A single phenylalanine sits on a loop at one end of an otherwise helical binding site on the target, an ESAT-6-like protein from Pseudonocardia. From there, the target's helices present a long, leucine-rich surface bordered by polar and charged side chains.

The target sequence is: MDTMFYQYEQIEEALAAMKRSAQALQDETSQLRSAVQQLFGADFVGASAEQYNTTANELQQQLQAKNQYIDDLHRQVMDSMQRMQASDRAGVNAF

The starting minibinder, of 94 residues, is: MEEEFEIMPDNSELIEELIDMVKKEIEKMKKNGDEDAAIKVLGIMIRILKLWAEFLKPLGDLQGEDLDEEFEEFYEEVKELKEEVEKLKKKRRR

The two are predicted to dock like this:
Amino acid sequence: MDTMFYQYEQIEEALAAMKRSAQALQDETSQLRSAVQQLFGADFVGASAEQYNTTANELQQQLQAKNQYIDDLHRQVMDSMQRMQASDRAGVNAF
Amino acid sequence: MEEEFEIMPDNSELIEELIDMVKKEIEKMKKNGDEDAAIKVLGIMIRILKLWAEFLKPLGDLQGEDLDEEFEEFYEEVKELKEEVEKLKKKRRR
Repeated sequence: MDTMFYQYEQIEEALAAMKRSAQALQDETSQLRSAVQQLFGADFVGASAEQYNTTANELQQQLQAKNQYIDDLHRQVMDSMQRMQASDRAGVNAF
Repeated sequence: MEEEFEIMPDNSELIEELIDMVKKEIEKMKKNGDEDAAIKVLGIMIRILKLWAEFLKPLGDLQGEDLDEEFEEFYEEVKELKEEVEKLKKKRRR
């Protein structure tokens, strides 16, 4: 197996796992926010609720940025793997 | 290939901050006898901590960094939250 393909496959698998975990994190932090507001309602208002929402919104924004960066890097890795496979086939047929 | 690991882990501080804020609210729920609400919220917090650890594991592998100390901190917090859930379930059973 080509060592370069092996490294790209390991990187791709790690990026896919990170993306799944980051997406699930966004879902669970949204569920936490909803559960806290529904269940704590009358006691979770005012400054405490605003601080929670500010921190939760910041986390969501950072997770969204990480997901987009991971997606871009994942596509670059996949494109690099495909170009290497196509180059191997085309290079043999040059003559 | 060269700059692929610049993802910043600021999220650990934000996650712990969220967890701490919710812990304070859970103490109020426990004093009011609302164990079912506390159990539900604790369960979500446990899942969040586990997912963050699952994010950090492949990140550490890619960056060649040893994150064992950070994993141990999250693992201990998960253990503490699970113990709290079990205590609340026992109080609910009369």

The binder's second helix lies along target Tyr52, Thr55 and Leu59 and reaches the loop at target Phe44, while its third helix follows the target from Leu39 back to Ile11. All structures and binding outcomes described here are computational predictions, not measurements. Each design mutates the parent sequence, meaning the best binder so far.

The first design changes Met29 to Ile and Leu51 to Phe. Met29 rests against target Phe40, and Leu51 against target Ala24, Leu25 and Glu28. The modelled interface is about as good as before, and the parent sequence is retained. The binder sits differently, however, with Ile29 on target Ala35, Val36 and Leu39 and Phe51 lacking a steady partner, so the result says little about either side chain's fit in the original pose.

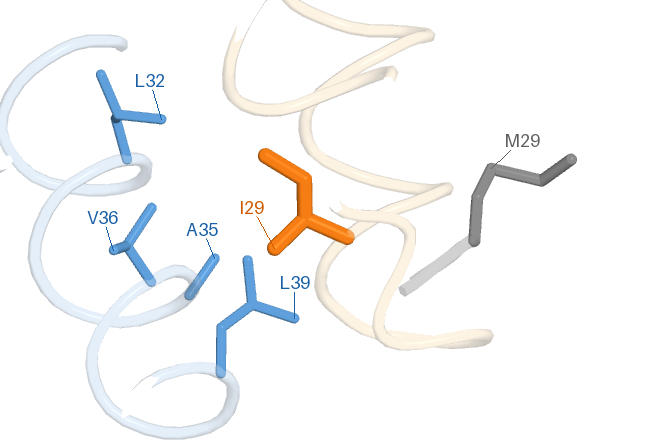
Met29 to Ile, with the old binder overlaid on the new pose, the old side chain gray, the new one orange, and target Leu32, Ala35, Val36 and Leu39 blue. In every panel, a dashed line is a polar contact in that particular model; the discussion ignores those that don't recur across predictions.

Leu14 to Phe and Lys40 to Arg come next. Leu14 lies across target Thr55, Glu58 and Leu59, while Lys40 meets target Leu39. The modelled interface deteriorates sharply, and the binder cannot be placed reliably. An aromatic ring may be too bulky at position 14, though the arginine could also be responsible.

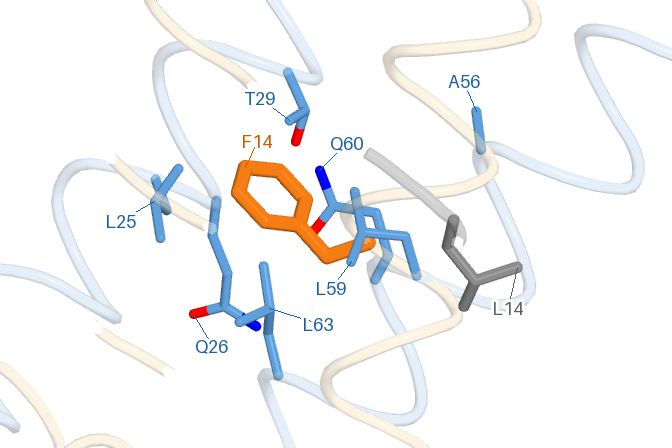
Leu14 to Phe, overlaid on the parent pose near target Ala56, Leu59 and Leu63.

In the third helix, Glu54 to Arg alters a residue that grazes target Ser21, and Pro58 to Phe one that sits against target Ala14 and Met18. A large deterioration of the modelled interface follows. No dependable pose emerges, so crowding where the compact proline sat is only a conjecture, as is any cost of the charge reversal.

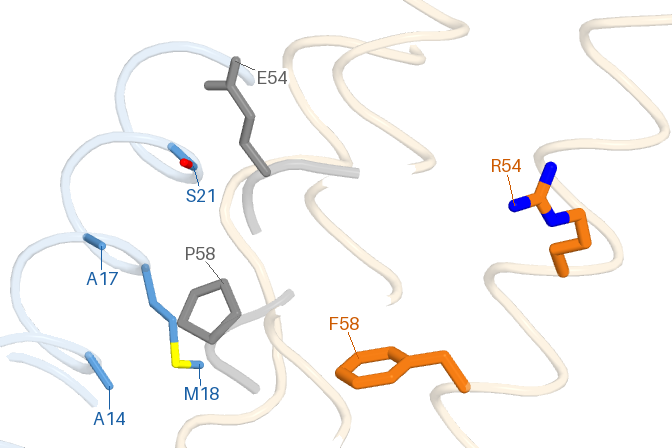
Pro58 to Phe and Glu54 to Arg, overlaid on the parent pose beside target Ala14, Met18 and Ser21.

Another design pairs Pro58 to Leu, again facing target Ala14 and Met18, with Leu18 to Lys, at a position nestled among target Tyr52, Thr55 and Ala56. The modelled interface deteriorates greatly. In a shifted pose, Lys18 forms a salt bridge with target Glu58, Leu58 touches target Ala17 and Met18, and first-helix contacts with target Tyr69 disappear. The lysine probably leaves the leucine's nonpolar seat to satisfy its charge.

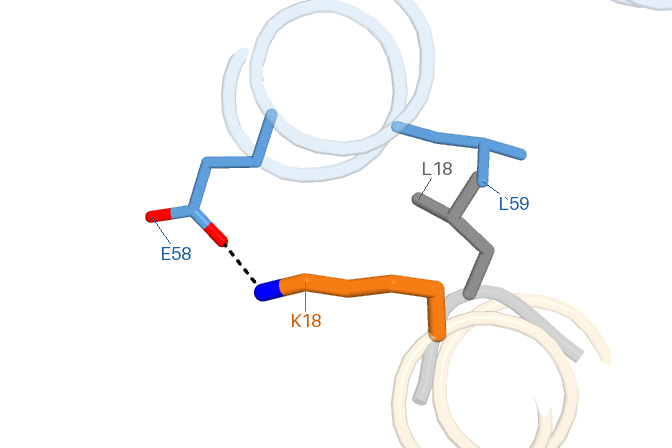
Leu18 to Lys with target Glu58 and Leu59, the old binder overlaid on the new pose.

Ile7 leans on target Tyr69, and Phe55 on target Met18 and Ala22. With Ile7 to Val and Phe55 to Tyr, the modelled interface deteriorates severely. The binder adopts another pose, in which Val7 has no consistent contact and Tyr55 meets target Ala14 and Met18. The added hydroxyl may be hard to bury where the phenylalanine sat.

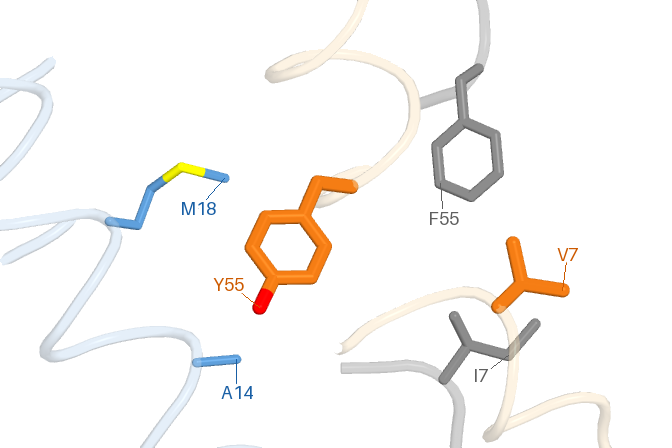
Phe55 to Tyr and Ile7 to Val with target Ala14 and Met18, the old binder overlaid on the new pose.

Trp52 to Glu and Phe55 to Ile replace aromatic rings that touch target Leu25 and target Met18 and Ala22, respectively. The modelled interface improves, and this design becomes the parent sequence. Glu52 forms a salt bridge with target Lys66, while Ile55 fits against target Ser21, Ala22 and Lys66. Binder Leu18 also reaches target Leu32, although Glu4 and Ile7 release target Tyr69. Charge pairing and reduced bulk plausibly help the helices settle, but their contributions cannot be separated.

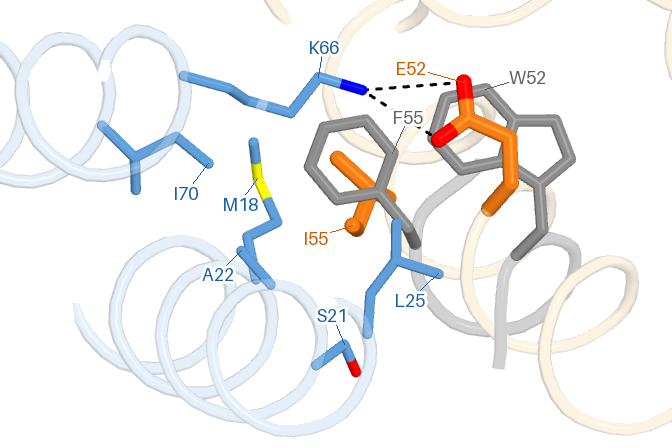
Trp52 to Glu and Phe55 to Ile among target Ser21, Ala22, Leu25 and Lys66.

The next mutations are Ile7 to Arg and Asn32 to Met. Ile7 now has no stable partner, and Asn32, in a loop, only brushes target Asp43. The modelled interface improves, and both mutations join the parent sequence. Arg7 merely skims target Tyr69 and Met32 makes no lasting contact, so direct interactions do not explain the gain. The effect may be indirect, since binder Glu4 recovers its backbone hydrogen bond to target Tyr69 and meets target Leu73.

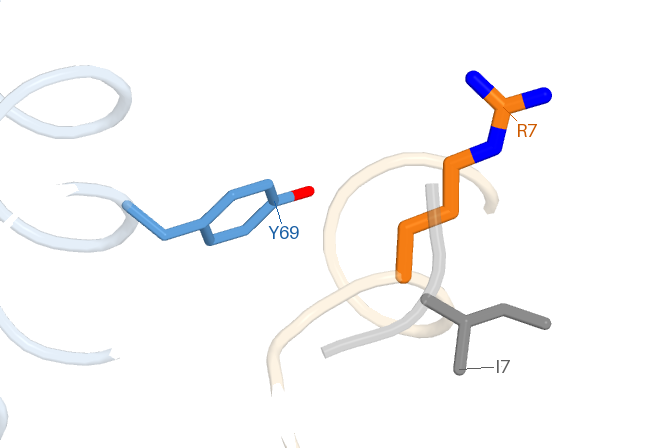
Ile7 to Arg beside target Tyr69.

Ile48 to Asp is combined with Leu62 to Met. Ile48 sits among target Leu25, Glu28 and Leu32, and Leu62 covers target Ile11 and Ala14. The modelled interface deteriorates drastically, leaving the binder's position uncertain. Aspartate is the likelier cause, as it would put a negative charge between leucines and next to a glutamate.

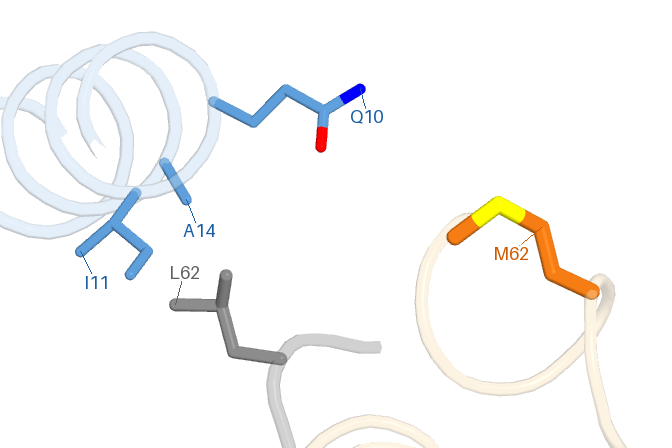
Leu62 to Met, overlaid on the parent pose near target Gln10, Ile11 and Ala14.

Asn11 to Asp changes a loop residue that touches target Leu59 and Gln62 and hydrogen bonds to target Lys66, while Glu25 to Asp shortens a side chain lying on target Phe40 and Phe44. Together they make the modelled interface deteriorate steeply. Asp11 keeps its neighbours and forms a salt bridge with the lysine. Asp25 gives up target Phe44 and hydrogen bonds to target Tyr52, and binder Phe5, Met8 and Ile15 each lose some packing. The new polar bonds apparently cannot offset these losses.

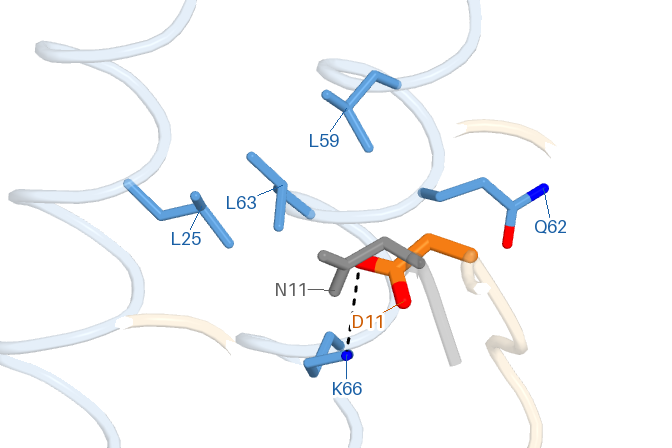
Asn11 to Asp with target Leu59, Gln62 and Lys66.

Met8 to Val and Leu51 to Tyr follow. Met8 spans target Met18, Tyr69 and Ile70, and Leu51 contacts target Ser21, Ala24, Leu25 and Glu28. Here the modelled interface deteriorates. Tyr51 keeps the leucine's partners, but Val8 reaches only target Lys66 and Tyr69, and binder Glu4 loses its hold. Valine may be too short to bridge the target helices as methionine does.

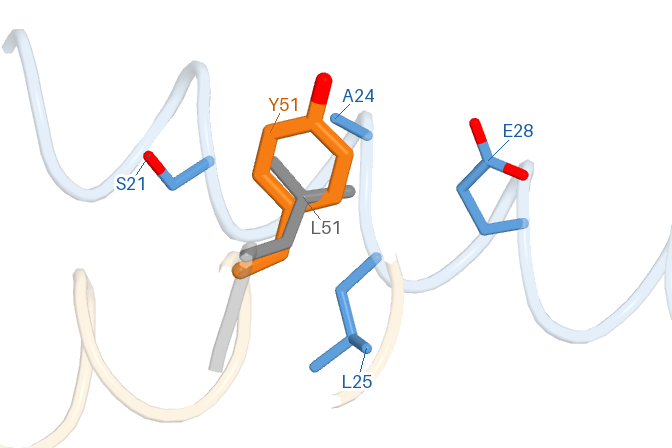
Leu51 to Tyr against target Ser21, Ala24, Leu25 and Glu28.

In the second helix, Leu14 now adjoins target Glu58, Leu59 and Gln62, and Met29 adjoins target Phe40. On changing Leu14 to Glu and Met29 to Ala, the modelled interface deteriorates heavily. The pose shifts, and neither new residue holds a contact. Repulsion from target Glu58 and alanine's short reach are both plausible causes.

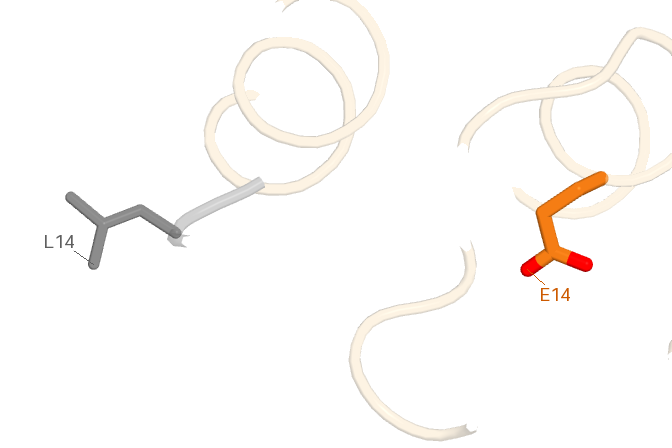
Leu14 to Glu, with the old binder overlaid on the new pose.

Asn11 to Ser revisits the hydrogen bond partner of target Lys66, and Ile44 to Phe enlarges a residue touching target Glu28, Gln31 and Leu32. The modelled interface holds roughly level, so neither mutation is kept. Ser11 preserves the hydrogen bond, and Phe44 lies on target Gln31, Leu32 and Ala35. Each seems to retain the essential chemistry of its predecessor.

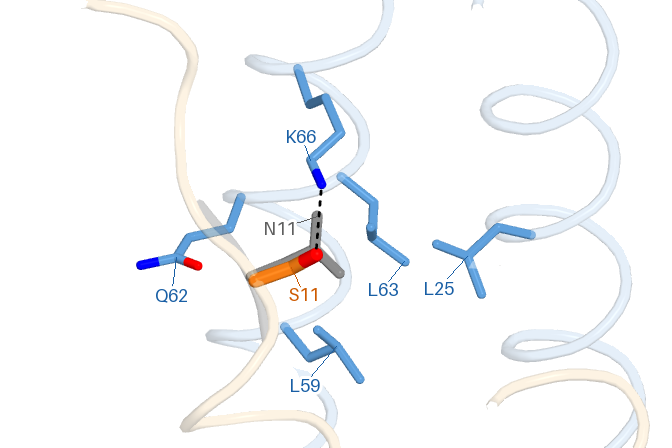
Asn11 to Ser near target Leu59, Gln62 and Lys66.

Leu18 to Phe adds bulk amid target Leu32, Tyr52, Thr55 and Ala56, while Leu51 to Val removes some over target Ser21, Ala24, Leu25 and Glu28. The modelled interface deteriorates sharply, with no trustworthy arrangement of the chains. The ring may overfill its space, and valine both reaches less far and favors helices less than leucine.

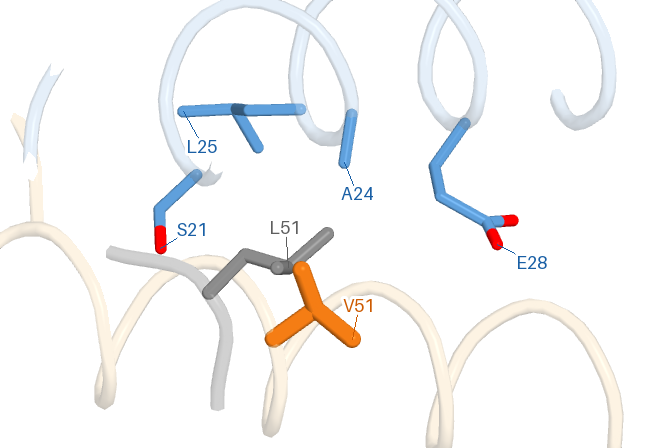
Leu51 to Val, overlaid on the parent pose by target Ser21, Ala24, Leu25 and Glu28.

Arg47 to Pro and Leu51 to Lys both concern target Glu28, which forms a salt bridge with the arginine and borders the leucine's patch. The result is a deterioration of the modelled interface. Lys51 takes over the salt bridge and still lies along target Ser21, Ala24 and Leu25, while Pro47 touches the glutamate. Proline may strain the helix, and binder Glu4 and Leu18 also lose contacts.

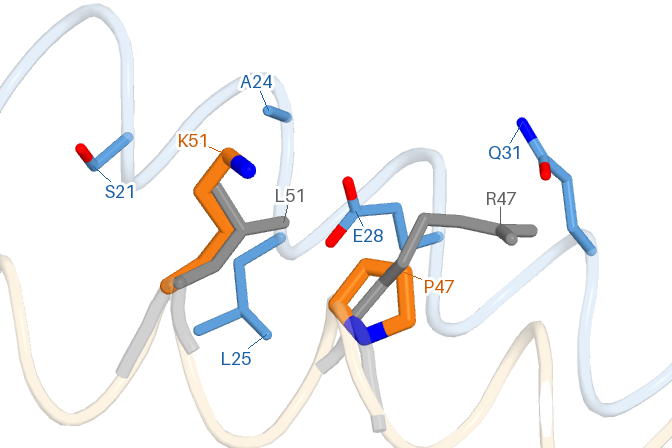
Arg47 to Pro and Leu51 to Lys with target Ala24, Leu25, Glu28 and Gln31.

Asp10 to Ser and Lys40 to Tyr alter residues in glancing contact with target Gln62 and Gln38, respectively. The modelled interface deteriorates severely, and no pose is well defined. Such light contacts do not account for so large an effect.

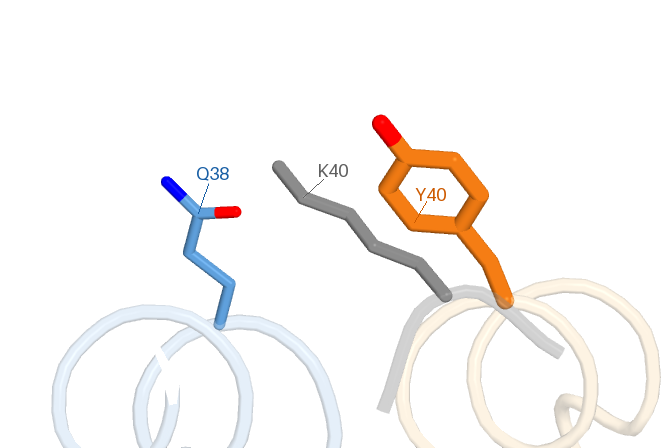
Lys40 to Tyr, overlaid on the parent pose beside target Gln38.

A further design joins Glu4 to Gln with Met21 to Phe. Glu4 engages target Leu73 and, through a backbone hydrogen bond, target Tyr69; Met21 lies on target Gln51, Tyr52 and Thr55. The modelled interface deteriorates greatly. Gln4 keeps the leucine contact but lacks the hydrogen bond, and Phe21 meets target Phe44, Ser48 and Tyr52. A rigid ring perhaps follows this helix surface less well than flexible methionine.

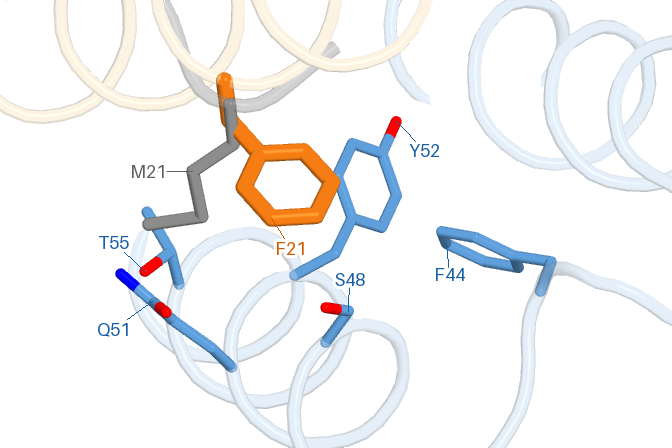
Met21 to Phe among target Phe44, Ser48, Tyr52 and Thr55.

Leu14 to Asn and Glu25 to Trp act on residues that face target Glu58, Leu59 and Gln62 and target Phe40 and Phe44, respectively. Deterioration of the modelled interface is pronounced. The binder shifts, leaving Asn14 just within reach of target Lys66 and Trp25 on target Tyr52, Thr55 and Ala56. The tryptophan may compete for the patch that binder Leu18 occupies in the parent sequence.

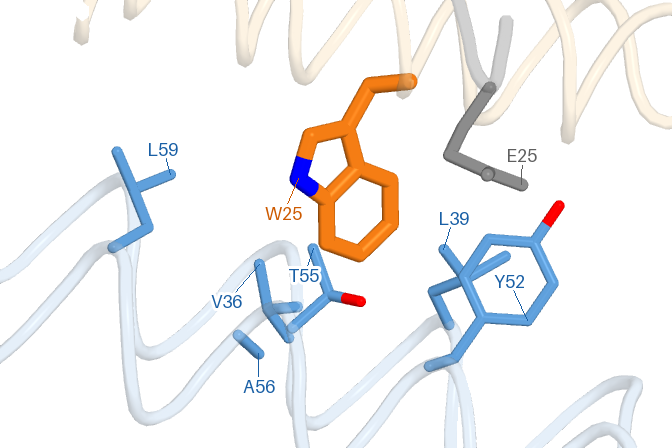
Glu25 to Trp with target Tyr52, Thr55 and Ala56, the old binder overlaid on the new pose.

Ile15 to Trp replaces a residue touching target Leu25 and Leu59, and Glu25 to Met removes the charge beside target Phe40 and Phe44. The modelled interface deteriorates by a wide margin. Both positions keep their partners, with Trp15 adding target Leu63 and Met25 adding target Val36 and Tyr52, yet binder Glu4 and Pro9 lose contacts. Extra local packing may come at the expense of fit elsewhere.

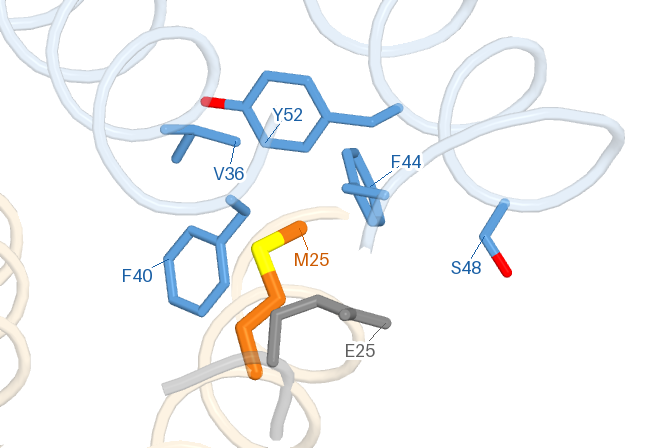
Glu25 to Met among target Val36, Phe40, Phe44 and Tyr52.

Glu17 to Thr is paired with Leu18 to Gly. Glu17 grazes target Thr55, whereas Leu18 fills the space between target Leu32, Tyr52, Thr55 and Ala56. The modelled interface deteriorates. Thr17 settles onto target Thr55, but Gly18 scarcely meets the target, and binder Val41 loses its packing. Glycine probably leaves a cavity and loosens the helix.

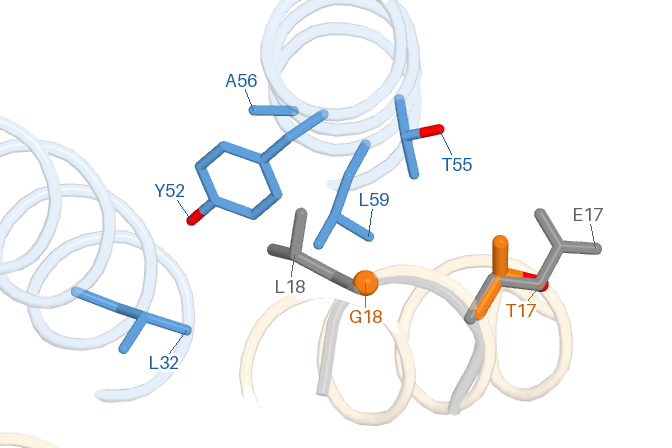
Leu18 to Gly and Glu17 to Thr near target Leu32, Tyr52, Thr55 and Ala56.

The best design overall is the seventh, which carries Ile7 to Arg, Asn32 to Met, Trp52 to Glu and Phe55 to Ile. Its modelled interface is confidently predicted and greatly improved over the start.

Its sequence is: MEEEFERMPDNSELIEELIDMVKKEIEKMKKMGDEDAAIKVLGIMIRILKLEAEILKPLGDLQGEDLDEEFEEFYEEVKELKEEVEKLKKKRRR

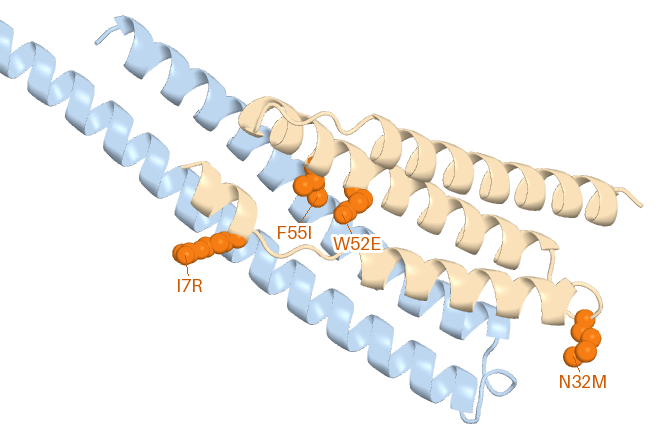
The final complex, with the target pale blue, the binder pale orange and side chains that differ from the start as orange spheres.

Against this target, the predictions favor medium-sized nonpolar side chains along the binder's second and third helices. Binder Leu14, Ile15, Leu18 and Met21 cover the stretch around target Tyr52 and Leu59, while binder Val41, Ile44, Ile48, Leu51, Ile55, Pro58 and Leu62 track the target from Leu39 to Ile11. Around this core, they favor a glutamate at binder position 52 and a hydrogen bonding residue at 11 for target Lys66, and an arginine at 47 for target Glu28. The ends are held by binder Glu4 and Met8 at target Tyr69, and by binder Glu25 at target Phe40 and Phe44.

Because the mutations come in pairs, individual preferences remain inferences. Binder position 44 appears to accept an aromatic ring, but every design that replaces binder Leu14, Leu18, Glu25, Lys40 or Pro58 fares worse. The predictions argue against charge at binder positions 14, 18 and 48, against large rings at 14, 15, 18 and 21, and against new glycine or proline within the contact helices. They favor a salt bridge where it adds to close nonpolar packing without displacing it.